# Fitting a nanobody to leucine carboxyl methyltransferase 1

How can three antibody loops cover a surface where greasy side chains lie among polar and charged ones? Burying hydrocarbon is generally favorable, but each polar group taken out of water needs a new partner. A patch of helix and strand on leucine carboxyl methyltransferase 1 poses this problem.

Target sequence: MLQKKIKNSTSKPCNKVQTTTYEAASSKYSAVLKGYYNDPFLKYFVQKVESRSPLINRGYYSRVVALRQYIDLFFKSLDNAELIQLVNIGAGLDTIFFWTSERYKNVNYYELDFHELLIEKTDIINNAEELKKFLKYEETNINDKKKPKGLIDCTNYKMLPFNLNECGSIEQKLIDHNFDFSLPTLFLCECVLIYLEIQSSDILINILSDIMKNTSCIIVYEQVSRCVYIYIRGI

Starting nanobody: QVQLVESGGGLVQSGDSLRLSCTASGRLFSFPYMGWYRQAPGKRRELVADITIFGKTNYADSVKGRFTISRDNTKDTVYLQMNSLKPEDTAVYYCNAKDLLDKENYWGKGTQVTVSS

Computed backbone of the complex, before any changes:
């Protein structure tokens, strides 16, 4: 029995966000199977394999490639940085952590999402050795075969349960998990803001803009308008 | 319909300065790359400078130290500050913008810069 923590008049927004996450993963996998792009990790996050039209496959391919290209551009623009933070807001069942981890070794990766979705993602990862091998624990104890304490909390990968419609506490959530507001940080919002209440989306973007002290960027990709928001503070 | 509109060109004397600007319209969000190319009569169009949406700049050797590119992402505008101009800088200067998704290059109509000795 799953509990949904979306507050306010809004059992619908929780259901809608979860349904969209599964549909997005399935559609991305259709594009992978048709050879549009490579993602060897996505198969673990798809329950039903369903073929999509070429139009849908090309749309999701473009969406994935756009995010990958902007992530690459961010890292290339900061090639002297010793450590970069990447915060994926509303990541759902995407595989960006694994793609990033294969390409860059100087990144601490954070996912903010609803608790029950993070639980599902954690379970999927812990039950797939091909995914689990990307998790870097602080300790060198190789005998710890147990799954993590409910959610992934590794040196390189942290899952932070958070109600995106109640974004006023996001700063404290990041503080509690040792996020460093002075490090170069890339915030990702892939097609998540359109499913939040309008005032929550504006509040979230404004808070993130206000709390970062140095070079930070927010990349927002919206399904209707391919929007990119960039916040650059001087270094 | 994407449009790039340059301004700031003109006739100046050797040693003078000019500032070019280029504003993109017809697109709701910023381009990942914007920059300036130039073409003198009888020559190929060549890169002068470009800048990423994150502020990383790149300059042709012939202008490094004299020209400065910058951008204002809130206005979708790129600037080229041209100092210590030389007669060999005489050219039509073209604004360029690049999209990552379809890899399209967009071009302005160009603005003439003429440097007399």

Nothing here is measured at the bench: structures and effects on binding alike are a model's predictions. Residues are numbered sequentially along each chain, not by an antibody scheme.

At the start, the binder's CDR1 sets F29, P32 and Y33 against target Y229, Y70 and L73, respectively. CDR2 lies over target L73, F74, S77, D79 and C217, and CDR3 meets target A66, Q69 and Y70. Each trial mutates the parent sequence, meaning the best design so far, and is compared with it.

## The loops along the target's helix

What does enlarging a CDR2 ring with F54W do? It gives a poorer predicted binder and is dropped. Binder F54 rests on target L73, F74 and C217, whereas the variant cannot be placed reliably. The bulkier indole may not fit there.

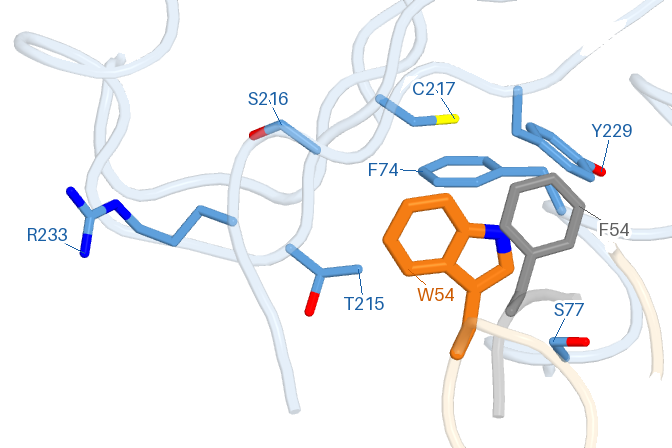
F54W near target F74, S77 and C217, with the old side chain gray, the new one orange and target residues blue. Only one of the repeated predictions is pictured each time, with dashes for its possible hydrogen bonds; some don't hold up in repeat predictions, and the text doesn't count them.

How does R27M in CDR1 fare together with T52Q in CDR2? The pair ranks higher and enters the parent sequence. Binder position 27 makes no lasting contact before or after. Q52 keeps threonine's contact with target L73 and adds a hydrogen bond to its backbone, plausibly through its longer reach.

The binder also shifts: its F29 gains target S62, A66 and Y221, while its P32 leaves target Y70 and its L101 leaves target A66. Neither mutation can be credited alone.

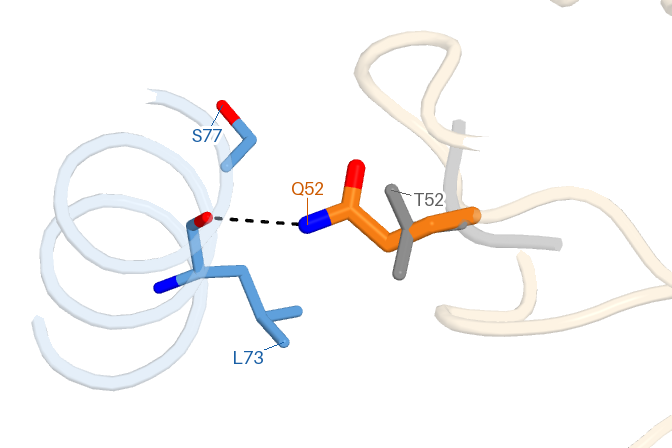
T52Q beside target L73 and S77.

What about a ring in CDR3, with L101F? This is predicted to stabilize the complex and is carried forward. In the shifted pose, binder L101 touches only target V65, while F101 spans Y61, S62 and V65. Its broad face probably shields more of the helix from water.

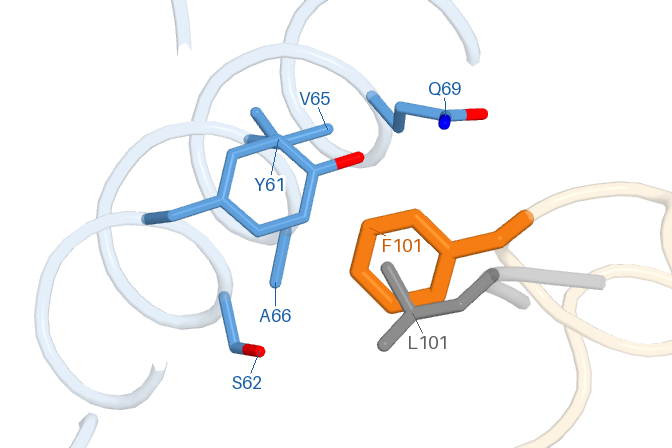
L101F beside target Y61, S62 and V65.

## CDR1 and CDR2

Suppose CDR1 takes L28Y and P32N: what follows? The design ranks far lower and is set aside. Binder L28 has no regular partner, but P32 now leans on target L73. Asparagine gives up proline's nonpolar ring and backbone restraint, which could matter, though two mutations and an uncertain pose leave the cause open.

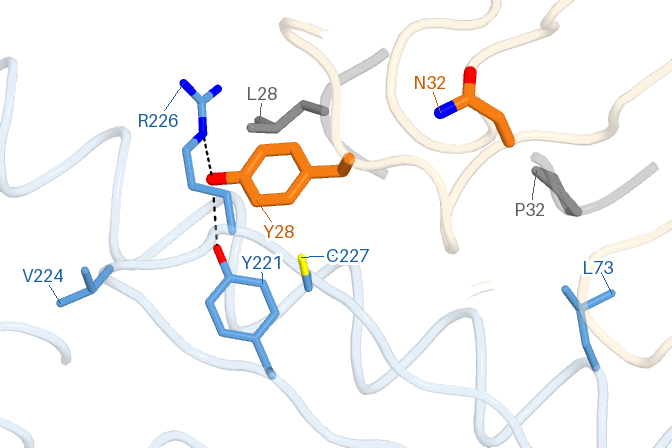
L28Y and P32N with target L73, Y221 and C227.

How does CDR2 respond to I53D with K56S? The result is a much poorer predicted binder, so the parent sequence stays. Binder I53 lies against target Y70, and binder K56 forms a salt bridge with target D79. The variant has no dependable pose. A charge beside the tyrosine ring may be costly, and serine cannot form the salt bridge, but these effects cannot be separated.

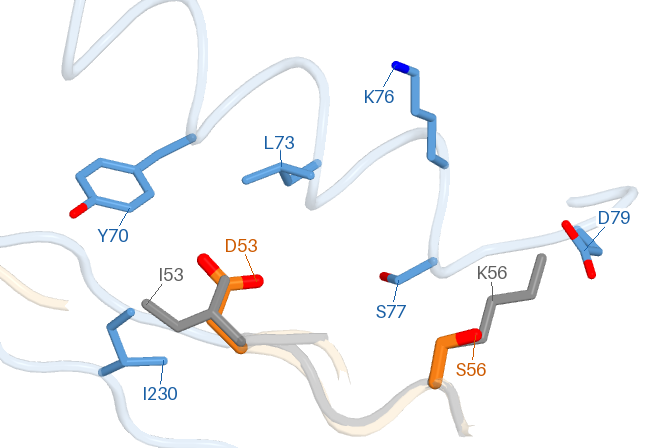
I53D and K56S laid onto the parent's pose, near target Y70, S77 and D79.

Where do G26M, L28Y and Q52N leave the design? It ranks far lower, and none is kept. Binder position 26 stays out of steady contact, and Y28 only grazes target residues C227 to I230. Binder N52 still touches target L73, but hydrogen-bonds to S77 instead of the L73 backbone.

Meanwhile, binder F29 loses target S62 and A66, and binder P32 loses target L73. The shorter amide may seat the loops differently, although the CDR1 mutations could also be responsible.

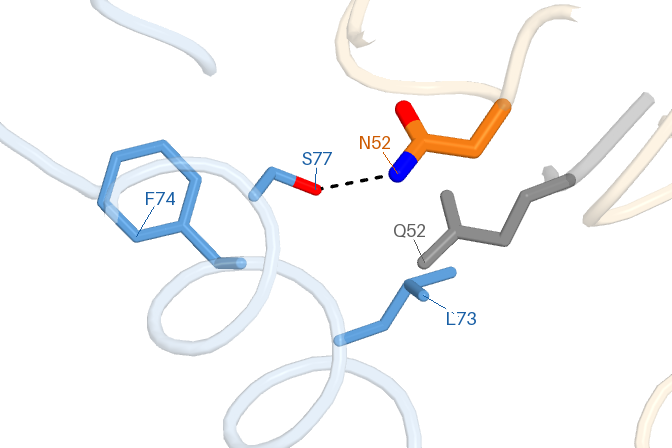
Q52N beside target L73, F74 and S77.

What happens with the small, branched side chain of F54V? It is predicted to destabilize the complex greatly and is rejected. Binder F54 by now nestles among target Y70, L73, F74, C217, I219 and I232, of which valine reaches only L73 and F74. Binder P32 and Q52 also lose hold of target L73, hydrogen bond included, suggesting that the ring helps position its neighbors.

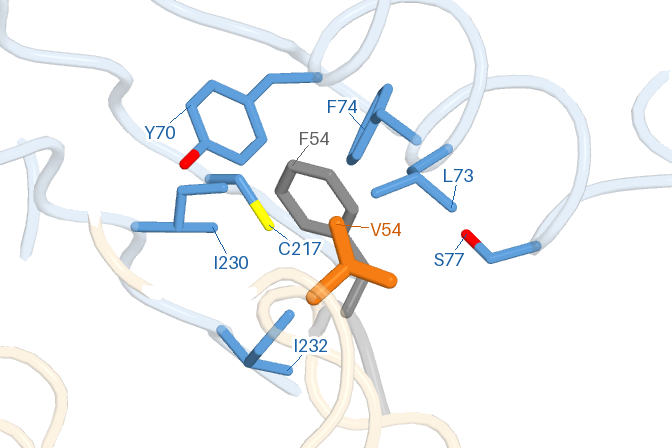
F54V among target Y70, L73, F74, C217 and I232.

And L28F on its own, in CDR1? It ranks about level with the parent sequence, which is retained. Unlike leucine, binder F28 settles against target C227, but binder F101 loses target Y61. The gain and loss may offset each other.

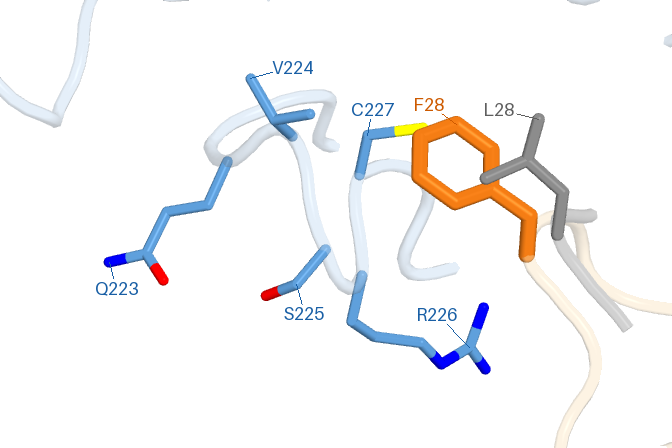
L28F beside the target stretch from Q223 to C227.

What comes of neighboring tryptophans, L28W and F29W? They make a far poorer predicted binder and are discarded. Binder L28 has no stable contact to lose, whereas F29 fits against target S62, A66 and Y221. Crowding there is plausible, but the variant's placement is uncertain and neither mutation is tested alone.

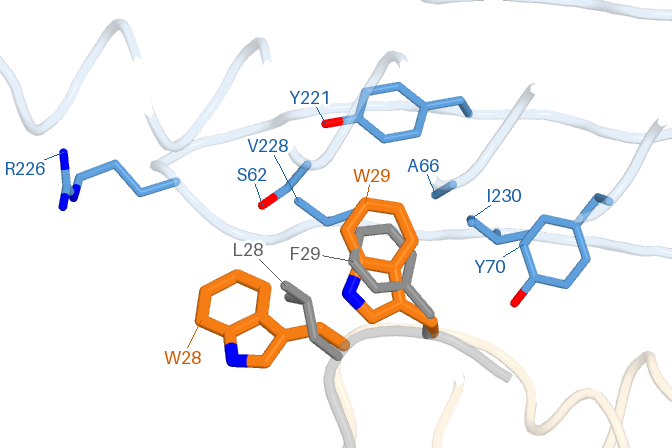
F29W and L28W with target S62, A66, Y221 and R226.

How does F54L, a nonpolar swap in CDR2, compare? It ranks much lower and is not adopted. Binder F54 bridges the target's helix, at Y70, L73 and F74, and its strand, at C217 and I219. With leucine, no convincing pose emerges, so greasiness alone seems insufficient in this pocket.

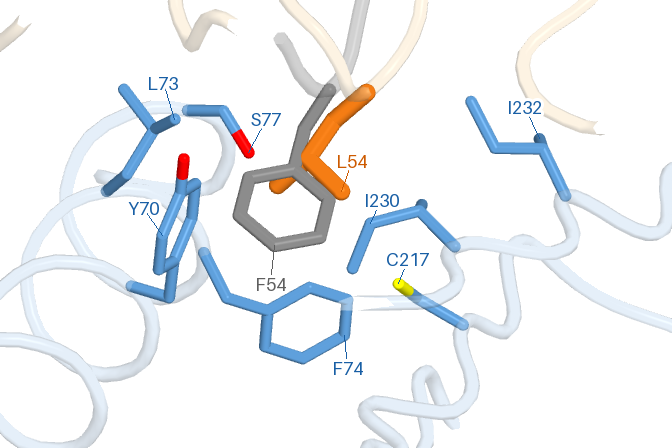
F54L among target Y70, L73, F74 and C217.

## The helix from S62 to S77 and the pocket beside it

What is the effect of K56L in CDR2 with L100V and N105D in CDR3? The variant is a better predicted binder and becomes the parent sequence. Binder position 56 trades its salt bridge to target D79 for contact with target K76 and S77, where leucine may suit the hydrocarbon part of the lysine.

Binder V100 keeps leucine's contacts with target A66, Q69 and Y70 and adds a backbone hydrogen bond to Q69. Binder position 105 has no persistent contact in either form. The gain belongs to the three mutations together.

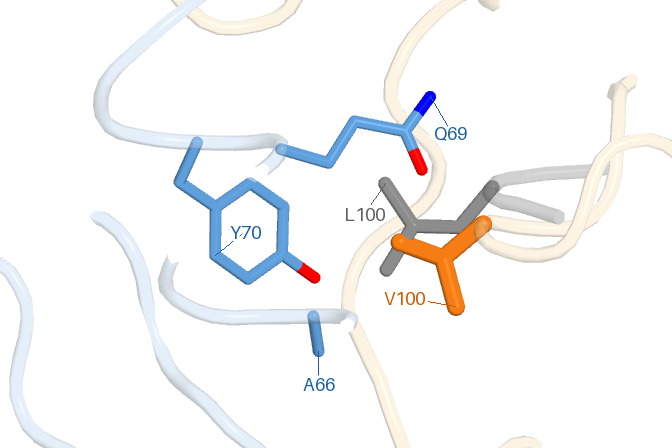
L100V beside target A66, Q69 and Y70.

How does F54L behave in this new parent sequence? It is predicted to destabilize the complex severely and is again dropped. Binder F54 here contacts target Y70, L73, F74, L186, C217 and I219, while the leucine variant finds no trustworthy placement. The mutations elsewhere apparently do not make up for the ring.

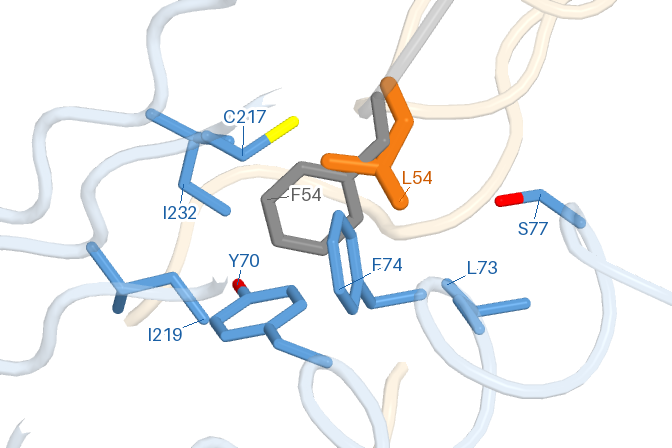
F54L among target Y70, L73, F74, C217 and I219.

What if all three loops change, through L28E, F54I and F101M? The design ranks far below the parent sequence, which stands. Binder L28 merely brushes target C227, but F54 fills the pocket and F101 covers target S62 and V65. Losing both rings is a reasonable explanation, though there is no reliable pose to confirm it.

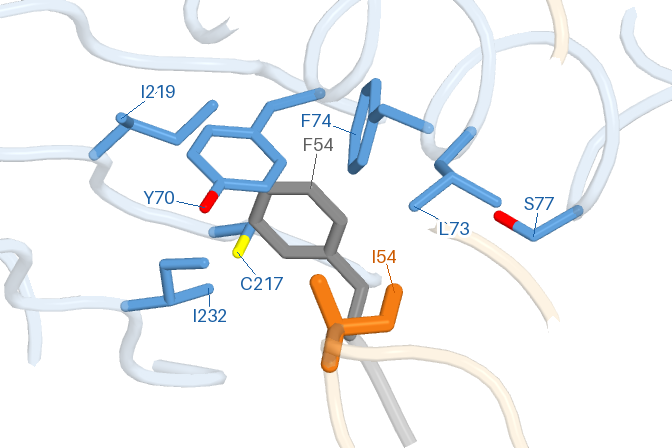
F54I among target Y70, L73, F74 and I219.

How do Q52I and F54Y work out in CDR2? Together they yield a much poorer predicted binder and are left behind. Isoleucine's side chain cannot make binder Q52's hydrogen bond to target L73, and tyrosine would bring a hydroxyl into a largely nonpolar pocket. Either might explain why the variant's pose is unresolved.

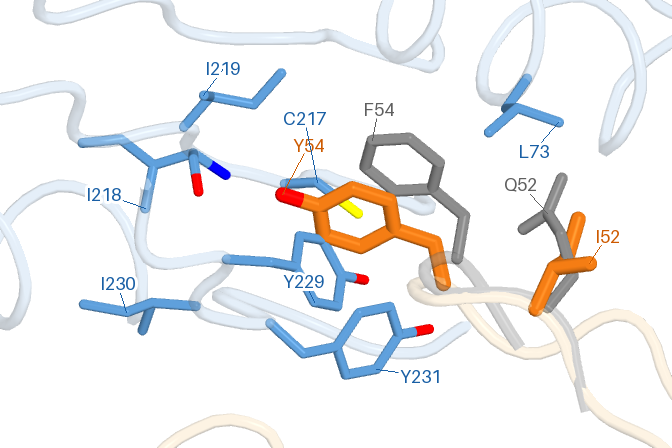
F54Y and Q52I laid onto the parent's pose, near target L73, C217 and I219.

What do three smaller side chains, Q52D, V100A and F101L, produce? The variant ranks much lower, and the parent sequence is kept. Binder D52 hardly reaches target L73 and loses the hydrogen bond, which a carboxylate cannot donate. Binder A100 retains only target A66, although L101 touches target Y61, S62 and V65.

Binder F29 gains target R63, but binder P32 and L56 lose target L73 and S77, respectively. Thinner coverage of the helix is a likely cause, with no single mutation isolated.

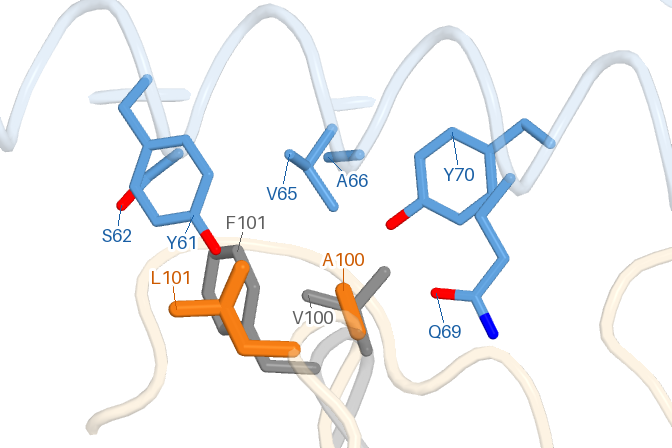
F101L and V100A along the target helix from Y61 to Y70.

## The whole interface

The best design carries R27M, T52Q, K56L, L100V, L101F and N105D. It is a far better predicted binder than the start, with a confidently modelled interface.

Final sequence: QVQLVESGGGLVQSGDSLRLSCTASGMLFSFPYMGWYRQAPGKRRELVADIQIFGLTNYADSVKGRFTISRDNTKDTVYLQMNSLKPEDTAVYYCNAKDVFDKEDYWGKGTQVTVSS

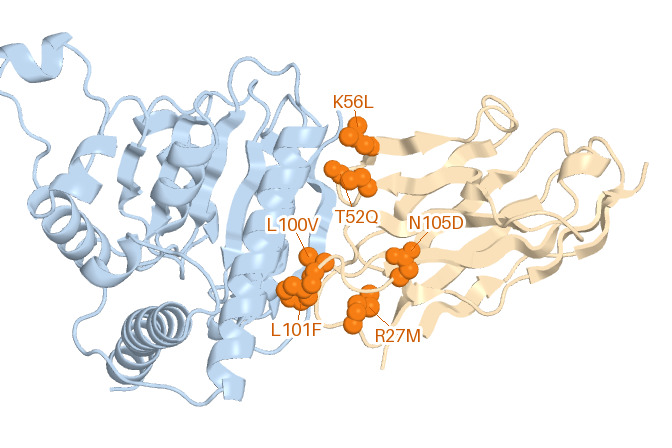
The final complex, with the target pale blue, the binder pale orange and side chains that differ from the start as orange spheres.

The predictions most clearly favor phenylalanine at binder position 54, in the pocket between the target's helix and strands. Tryptophan, valine and leucine each rank lower alone, as do designs combining isoleucine or tyrosine with other mutations, suggesting that both size and flat shape matter. Phenylalanine is also preferred to leucine at binder position 101, over target S62 and V65.

With less certainty, because they arrive in combinations, the predictions favor binder Q52 bonding to the backbone of target L73, L56 against target K76 and S77, and V100 against target A66, Q69 and Y70. Binder F29, P32, Y33 and I53 extend the nonpolar cover of the helix, and S30 adds a backbone hydrogen bond to target Y70. Bulk at binder position 28 brings no predicted gain. The combined trials caution against enlarging F29, making positions 32 or 53 polar, and shortening Q52 or V100.